Client: What is the starting design, and how does it sit?

The target is bacterial small ribosomal subunit protein uS17: MAQKPITISSITKEGTVVSTKMDKTIIVQIDRKLQHPIYRKTMKHSKRFKAHDEKNRCKLGDFVEISQCRPISKEKSWIVTQVIAAKKTI

The starting 88-residue minibinder is: DDIYFVVLENYRRKKMYLIVATESKKLAERAARRLNKEYEGNTEFFAVRAKDEEEVEKIAESHGYTFKALGQGSLGNMYKIAEEVLNQ

Consultant: Its strands cover target F63 and I84, residues 37–40 run alongside target A85–K88, and loop 72–76 hydrogen-bonds to target T16 and D31. Structures and binding changes here are all computed, not measured.

Client: Does binding get worse or better with E38→N and N77→M?

Consultant: Better, the prediction says. Binder N38 trades a salt bridge with target K87 for a hydrogen bond, while M77 packs against that lysine, whose hydrocarbon stem may suit methionine. Either mutation could be responsible, and both enter the running best.

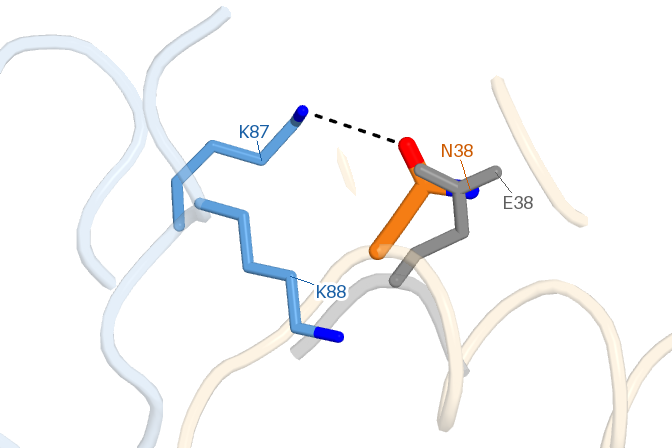
E38→N beside target K87 and K88, with the old side chain gray, the new orange and the target blue. Each close-up shows one of several predicted models, with close polar atoms joined by dashes; the text counts only contacts that most of the models share.

Client: What is your verdict on E40→D with M77→D?

Consultant: Strongly unfavourable, with no reliable complex predicted. Binder E40 forms a salt bridge with target K59, which shorter aspartate may not reach, and D77 puts charge where methionine packs against target K87. Both are dropped.

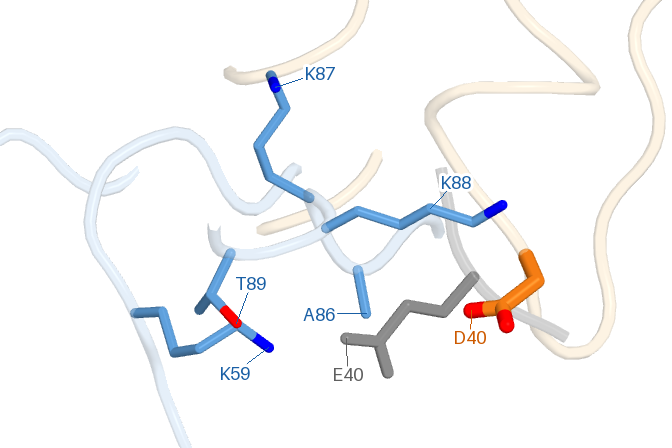
E40→D, laid onto the earlier pose, near target K59, A86 and K88.

Client: Does K68→R with L70→F gain or lose affinity against the running best?

Consultant: It loses predicted affinity. Binder R68 keeps the salt bridge to target E14 but not the packing, while F70 touches both E14 and F63. Binder Y17 loses its hydrogen bond to E14, so the larger residues may disturb this patch.

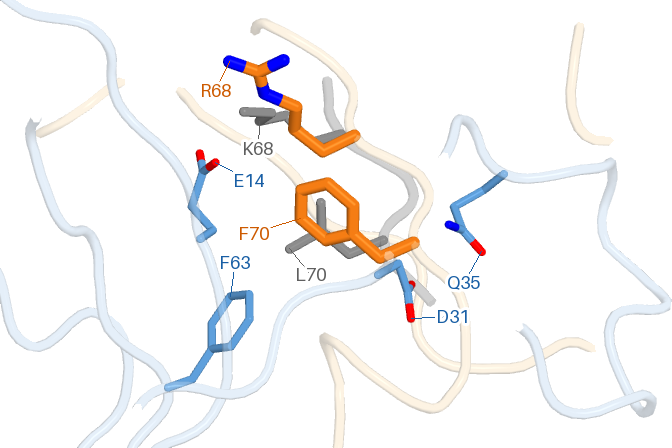
K68→R and L70→F near target E14 and F63.

Client: Is binding worse or better with E40→Q and G76→S?

Consultant: Worse, in the model. Binder Q40 keeps its backbone bond to target A86 but loses the salt bridge to K59. In the binder loop, serine rests against target T16 in place of glycine's backbone hydrogen bond. Either loss could matter.

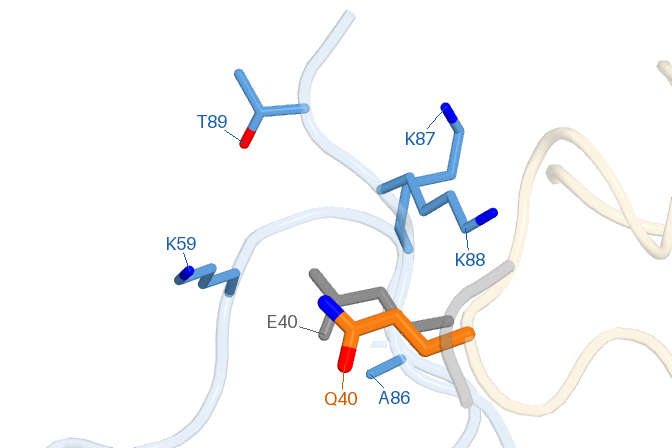
E40→Q near target K59, A86 and K88.

Client: How do you judge G76→Q with I81→D?

Consultant: Unfavourable; predicted binding goes down. Binder position 76 again loses its bond to target T16, suggesting the loop needs glycine's flexibility, and neighbours Q72 and G73 each lose a bond too. Binder I81 only grazes target K87, and aspartate makes no lasting contact.

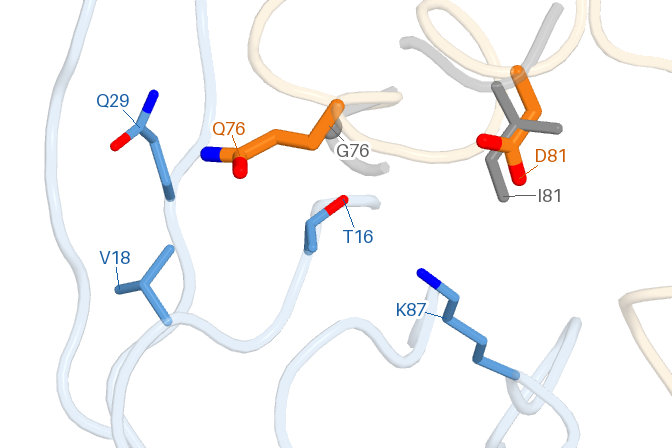
G76→Q and I81→D with target T16, Q29 and K87.

Client: Does K15→Y with I81→L gain or lose affinity?

Consultant: It is expected to lose affinity. On the binder's second strand, K15 forms a salt bridge with target E14, whereas uncharged tyrosine merely brushes it, a plausible cost. Binder L81 has no steady contact.

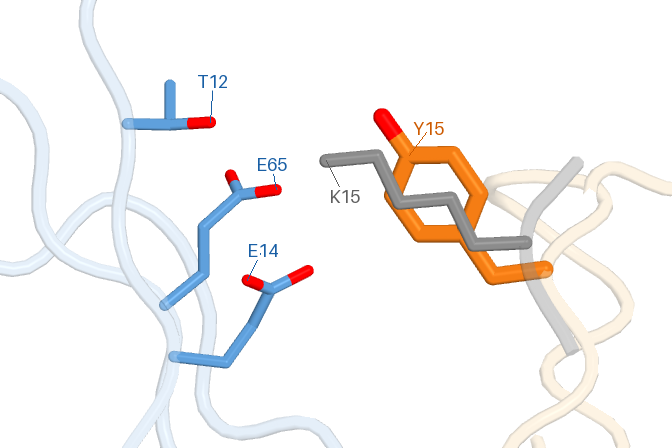
K15→Y near target E14 and E65.

Client: Do F45→I and L70→Q make binding worse or better?

Consultant: Worse, as modelled. Binder Q70 hydrogen-bonds to target E14 but gives up leucine's packing on F63, and binder L8 leaves that ring too, perhaps weakening the hydrophobic patch. Binder I45 loses phenylalanine's faint touch on target A85.

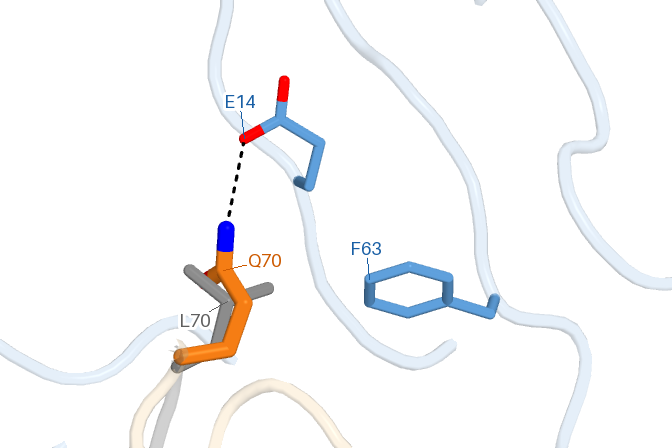
L70→Q near target E14 and F63.

Client: What verdict would you give R13→L with L75→M?

Consultant: Favourable; predicted binding goes up. Binder L13 gives up arginine's salt bridge with target E65 and packs against Q82 and I84. Binder M75 keeps its backbone bond to target T16 and adds contact with F63. Extra nonpolar packing may explain the gain, though the credit cannot be divided. Both join the running best.

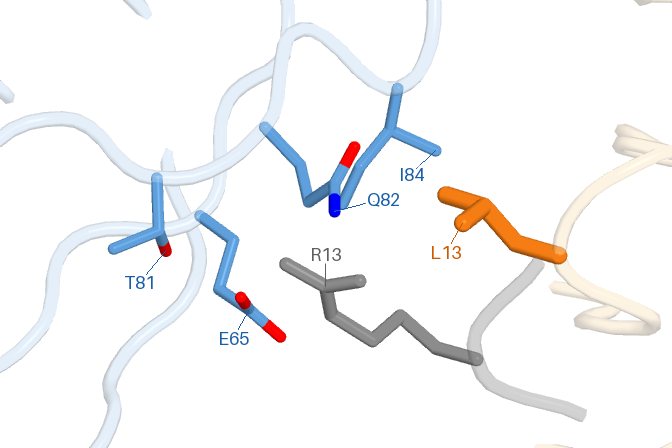
R13→L near target E65, Q82 and I84.

Client: Does T43→V with G73→A gain or lose affinity?

Consultant: Neither; predicted affinity is about the same. Binder V43 sits against target A85 as threonine does. Binder A73 packs against target Q29 and D31, but keeps only the latter of glycine's backbone bonds to them. Neither mutation is carried forward.

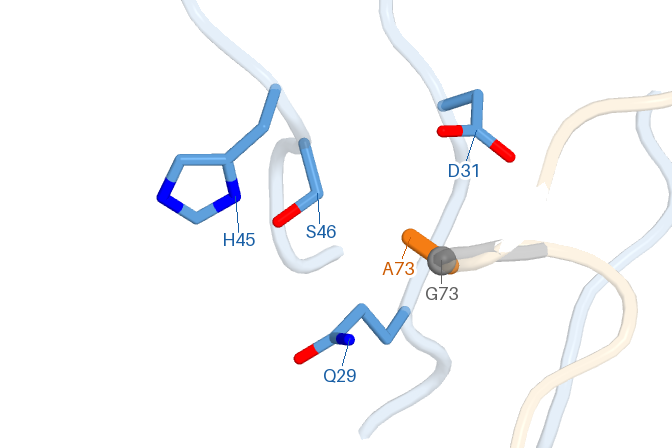
G73→A near target Q29 and D31.

Client: Is binding worse or better with K15→S and Y39→K?

Consultant: Far worse, and the model finds no convincing placement. Binder K15 pairs with target E14 and E65, which serine cannot do by charge. Binder Y39 lies against target A85–K87 and hydrogen-bonds to the G61 backbone, a role lysine seems poorly shaped for.

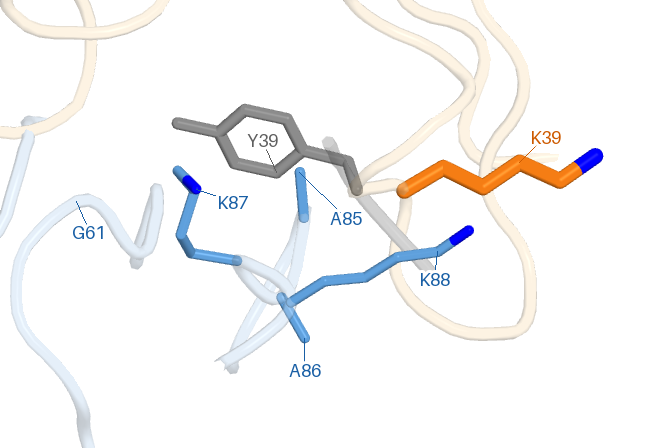
Y39→K, laid onto the earlier pose, near target G61 and A85–K88.

Client: What is your verdict on Y39→R with Q72→N?

Consultant: Strongly unfavourable, with no dependable pose predicted. Binder Q72 bonds to target D31 through its backbone, which asparagine could in principle retain. Suspicion therefore falls more on losing the tyrosine ring beside target A85 and A86.

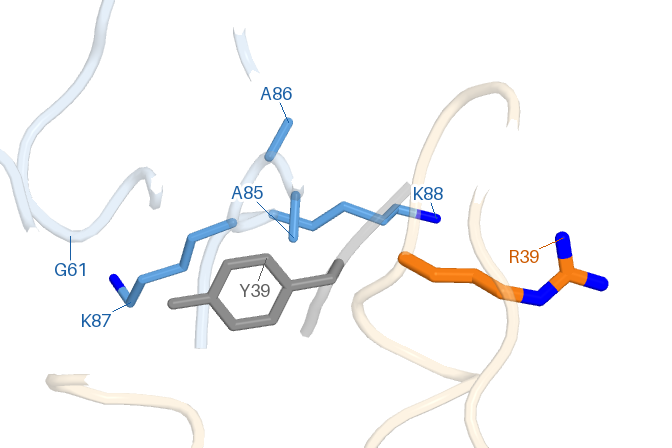
Y39→R near target G61 and A85–K88.

Client: Does E40→W with G71→E gain or lose affinity?

Consultant: It loses affinity in the prediction. Binder W40 keeps glutamate's contacts with target A86 and K88. Binder E71 presses against target D31–K33, where glycine hardly reaches, and Q72 and G73 each lose a backbone bond. Crowding or repulsion from target D31 may unsettle the loop.

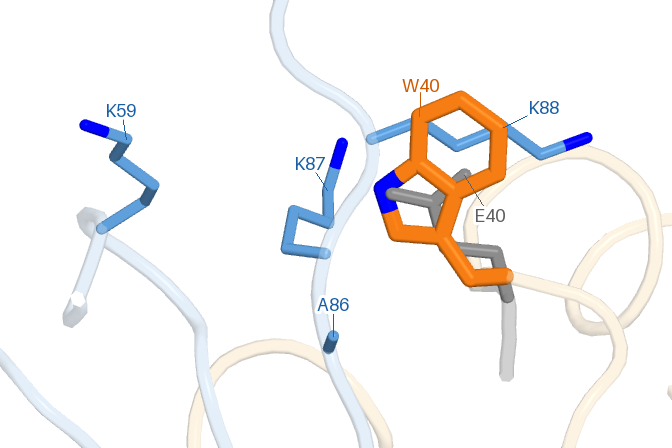
E40→W near target A86 and K88.

Client: Do L8→V and Y39→N make binding worse or better?

Consultant: Far worse; the predicted complex becomes unreliable. Binder L8 contacts target F63 and A85, and Y39 spans G61 and A85–K87. Both replacements are smaller and may leave those surfaces uncovered.

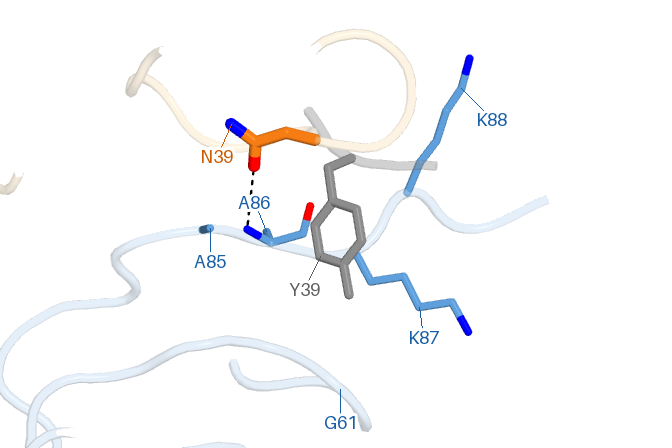
Y39→N near target G61 and A85–K88.

Client: How do you judge Y39→L with E40→Q?

Consultant: Strongly unfavourable; predicted binding falls sharply. Binder L39 touches only target A85, losing the bond to G61, and neighbours K37 and N38 lose hydrogen bonds as well. Binder Q40 preserves glutamate's contacts, so hydrophobicity alone apparently cannot replace tyrosine.

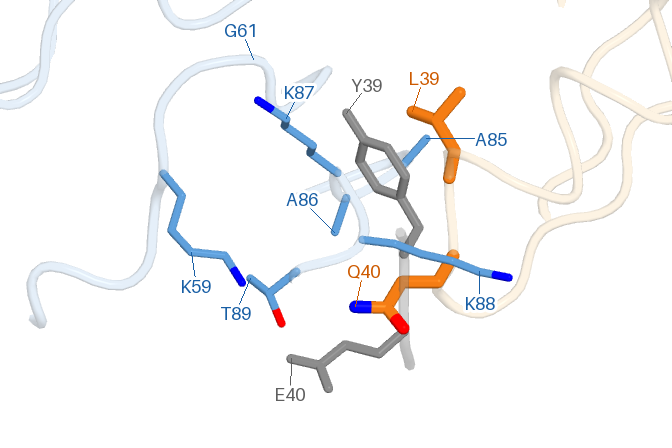
Y39→L and E40→Q near target G61 and A85–K88.

Client: Does M77→W with I81→V gain or lose affinity?

Consultant: It loses modelled affinity. Binder W77 still contacts target G61 and K87, but N38 lets go of K87 and Y39 stops packing on G61, perhaps displaced by the bulky ring. Binder V81 loses isoleucine's slight contact with K87.

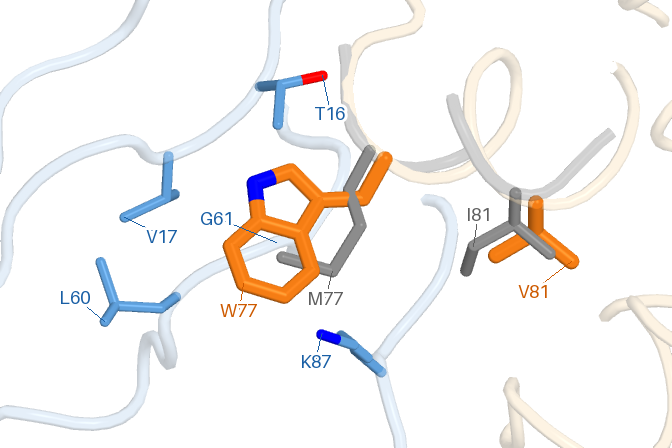
M77→W and I81→V near target G61 and K87.

Client: Is binding worse or better with E40→Q and M77→L?

Consultant: Most likely neither, by the prediction. Binder L77 packs against target G61 and K87 like methionine, and Q40 keeps the contacts with A86 and K88. This suggests that the partner mutations drive the earlier losses with E40→Q, although the first of those also removes a salt bridge absent here. The running best stays.

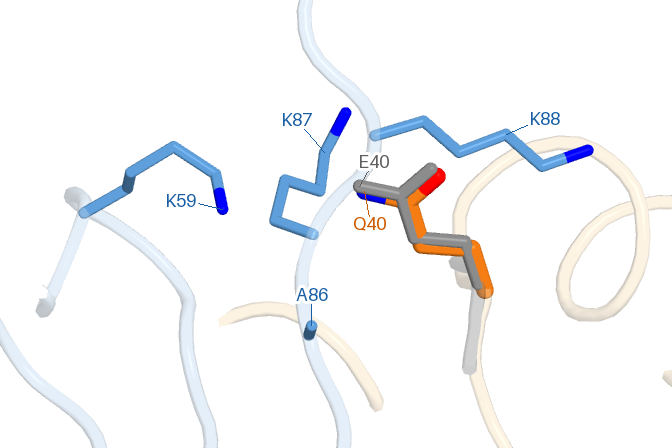
E40→Q near target K59, A86 and K88.

Client: Which design is best overall?

Consultant: The one carrying R13→L, E38→N, L75→M and N77→M, which is predicted to bind better than the start, with a confidently modelled interface.

Its sequence is: DDIYFVVLENYRLKKMYLIVATESKKLAERAARRLNKNYEGNTEFFAVRAKDEEEVEKIAESHGYTFKALGQGSMGMMYKIAEEVLNQ

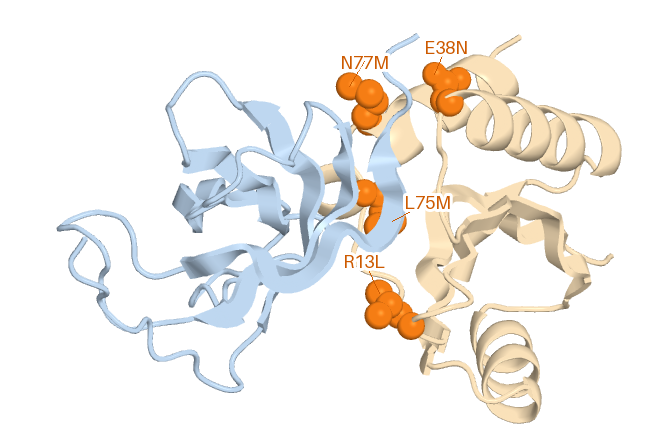
The final complex, target pale blue and binder pale orange, with side chains that differ from the start as orange spheres.

Client: What does this target want from a binder?

Consultant: The predictions favor tyrosine at binder position 39, its ring against target A85–K87 and its hydroxyl near the G61 backbone. Every variant replacing it fares far worse, though each carries a second mutation. They also favor nonpolar cover for target F63 and I84, supplied by binder L8, L13, Y17, L70, M75 and M78, with lysines at 15 and 68 facing the acidic patch around target E14.

Beside target K87, binder N38 and a medium-sized hydrophobic residue at 77, methionine or leucine, appear suitable. Binder position 40 bonds to target A86 through its backbone and can accept glutamine. Loop 72–76 also relies on backbone bonds, to target T16, Q29 and D31.

The predictions argue against replacing binder Y39 or K15, giving G71 or G76 a side chain, swapping L70 for glutamine or phenylalanine, and putting aspartate or tryptophan at 77, although all of these are seen only in paired mutations.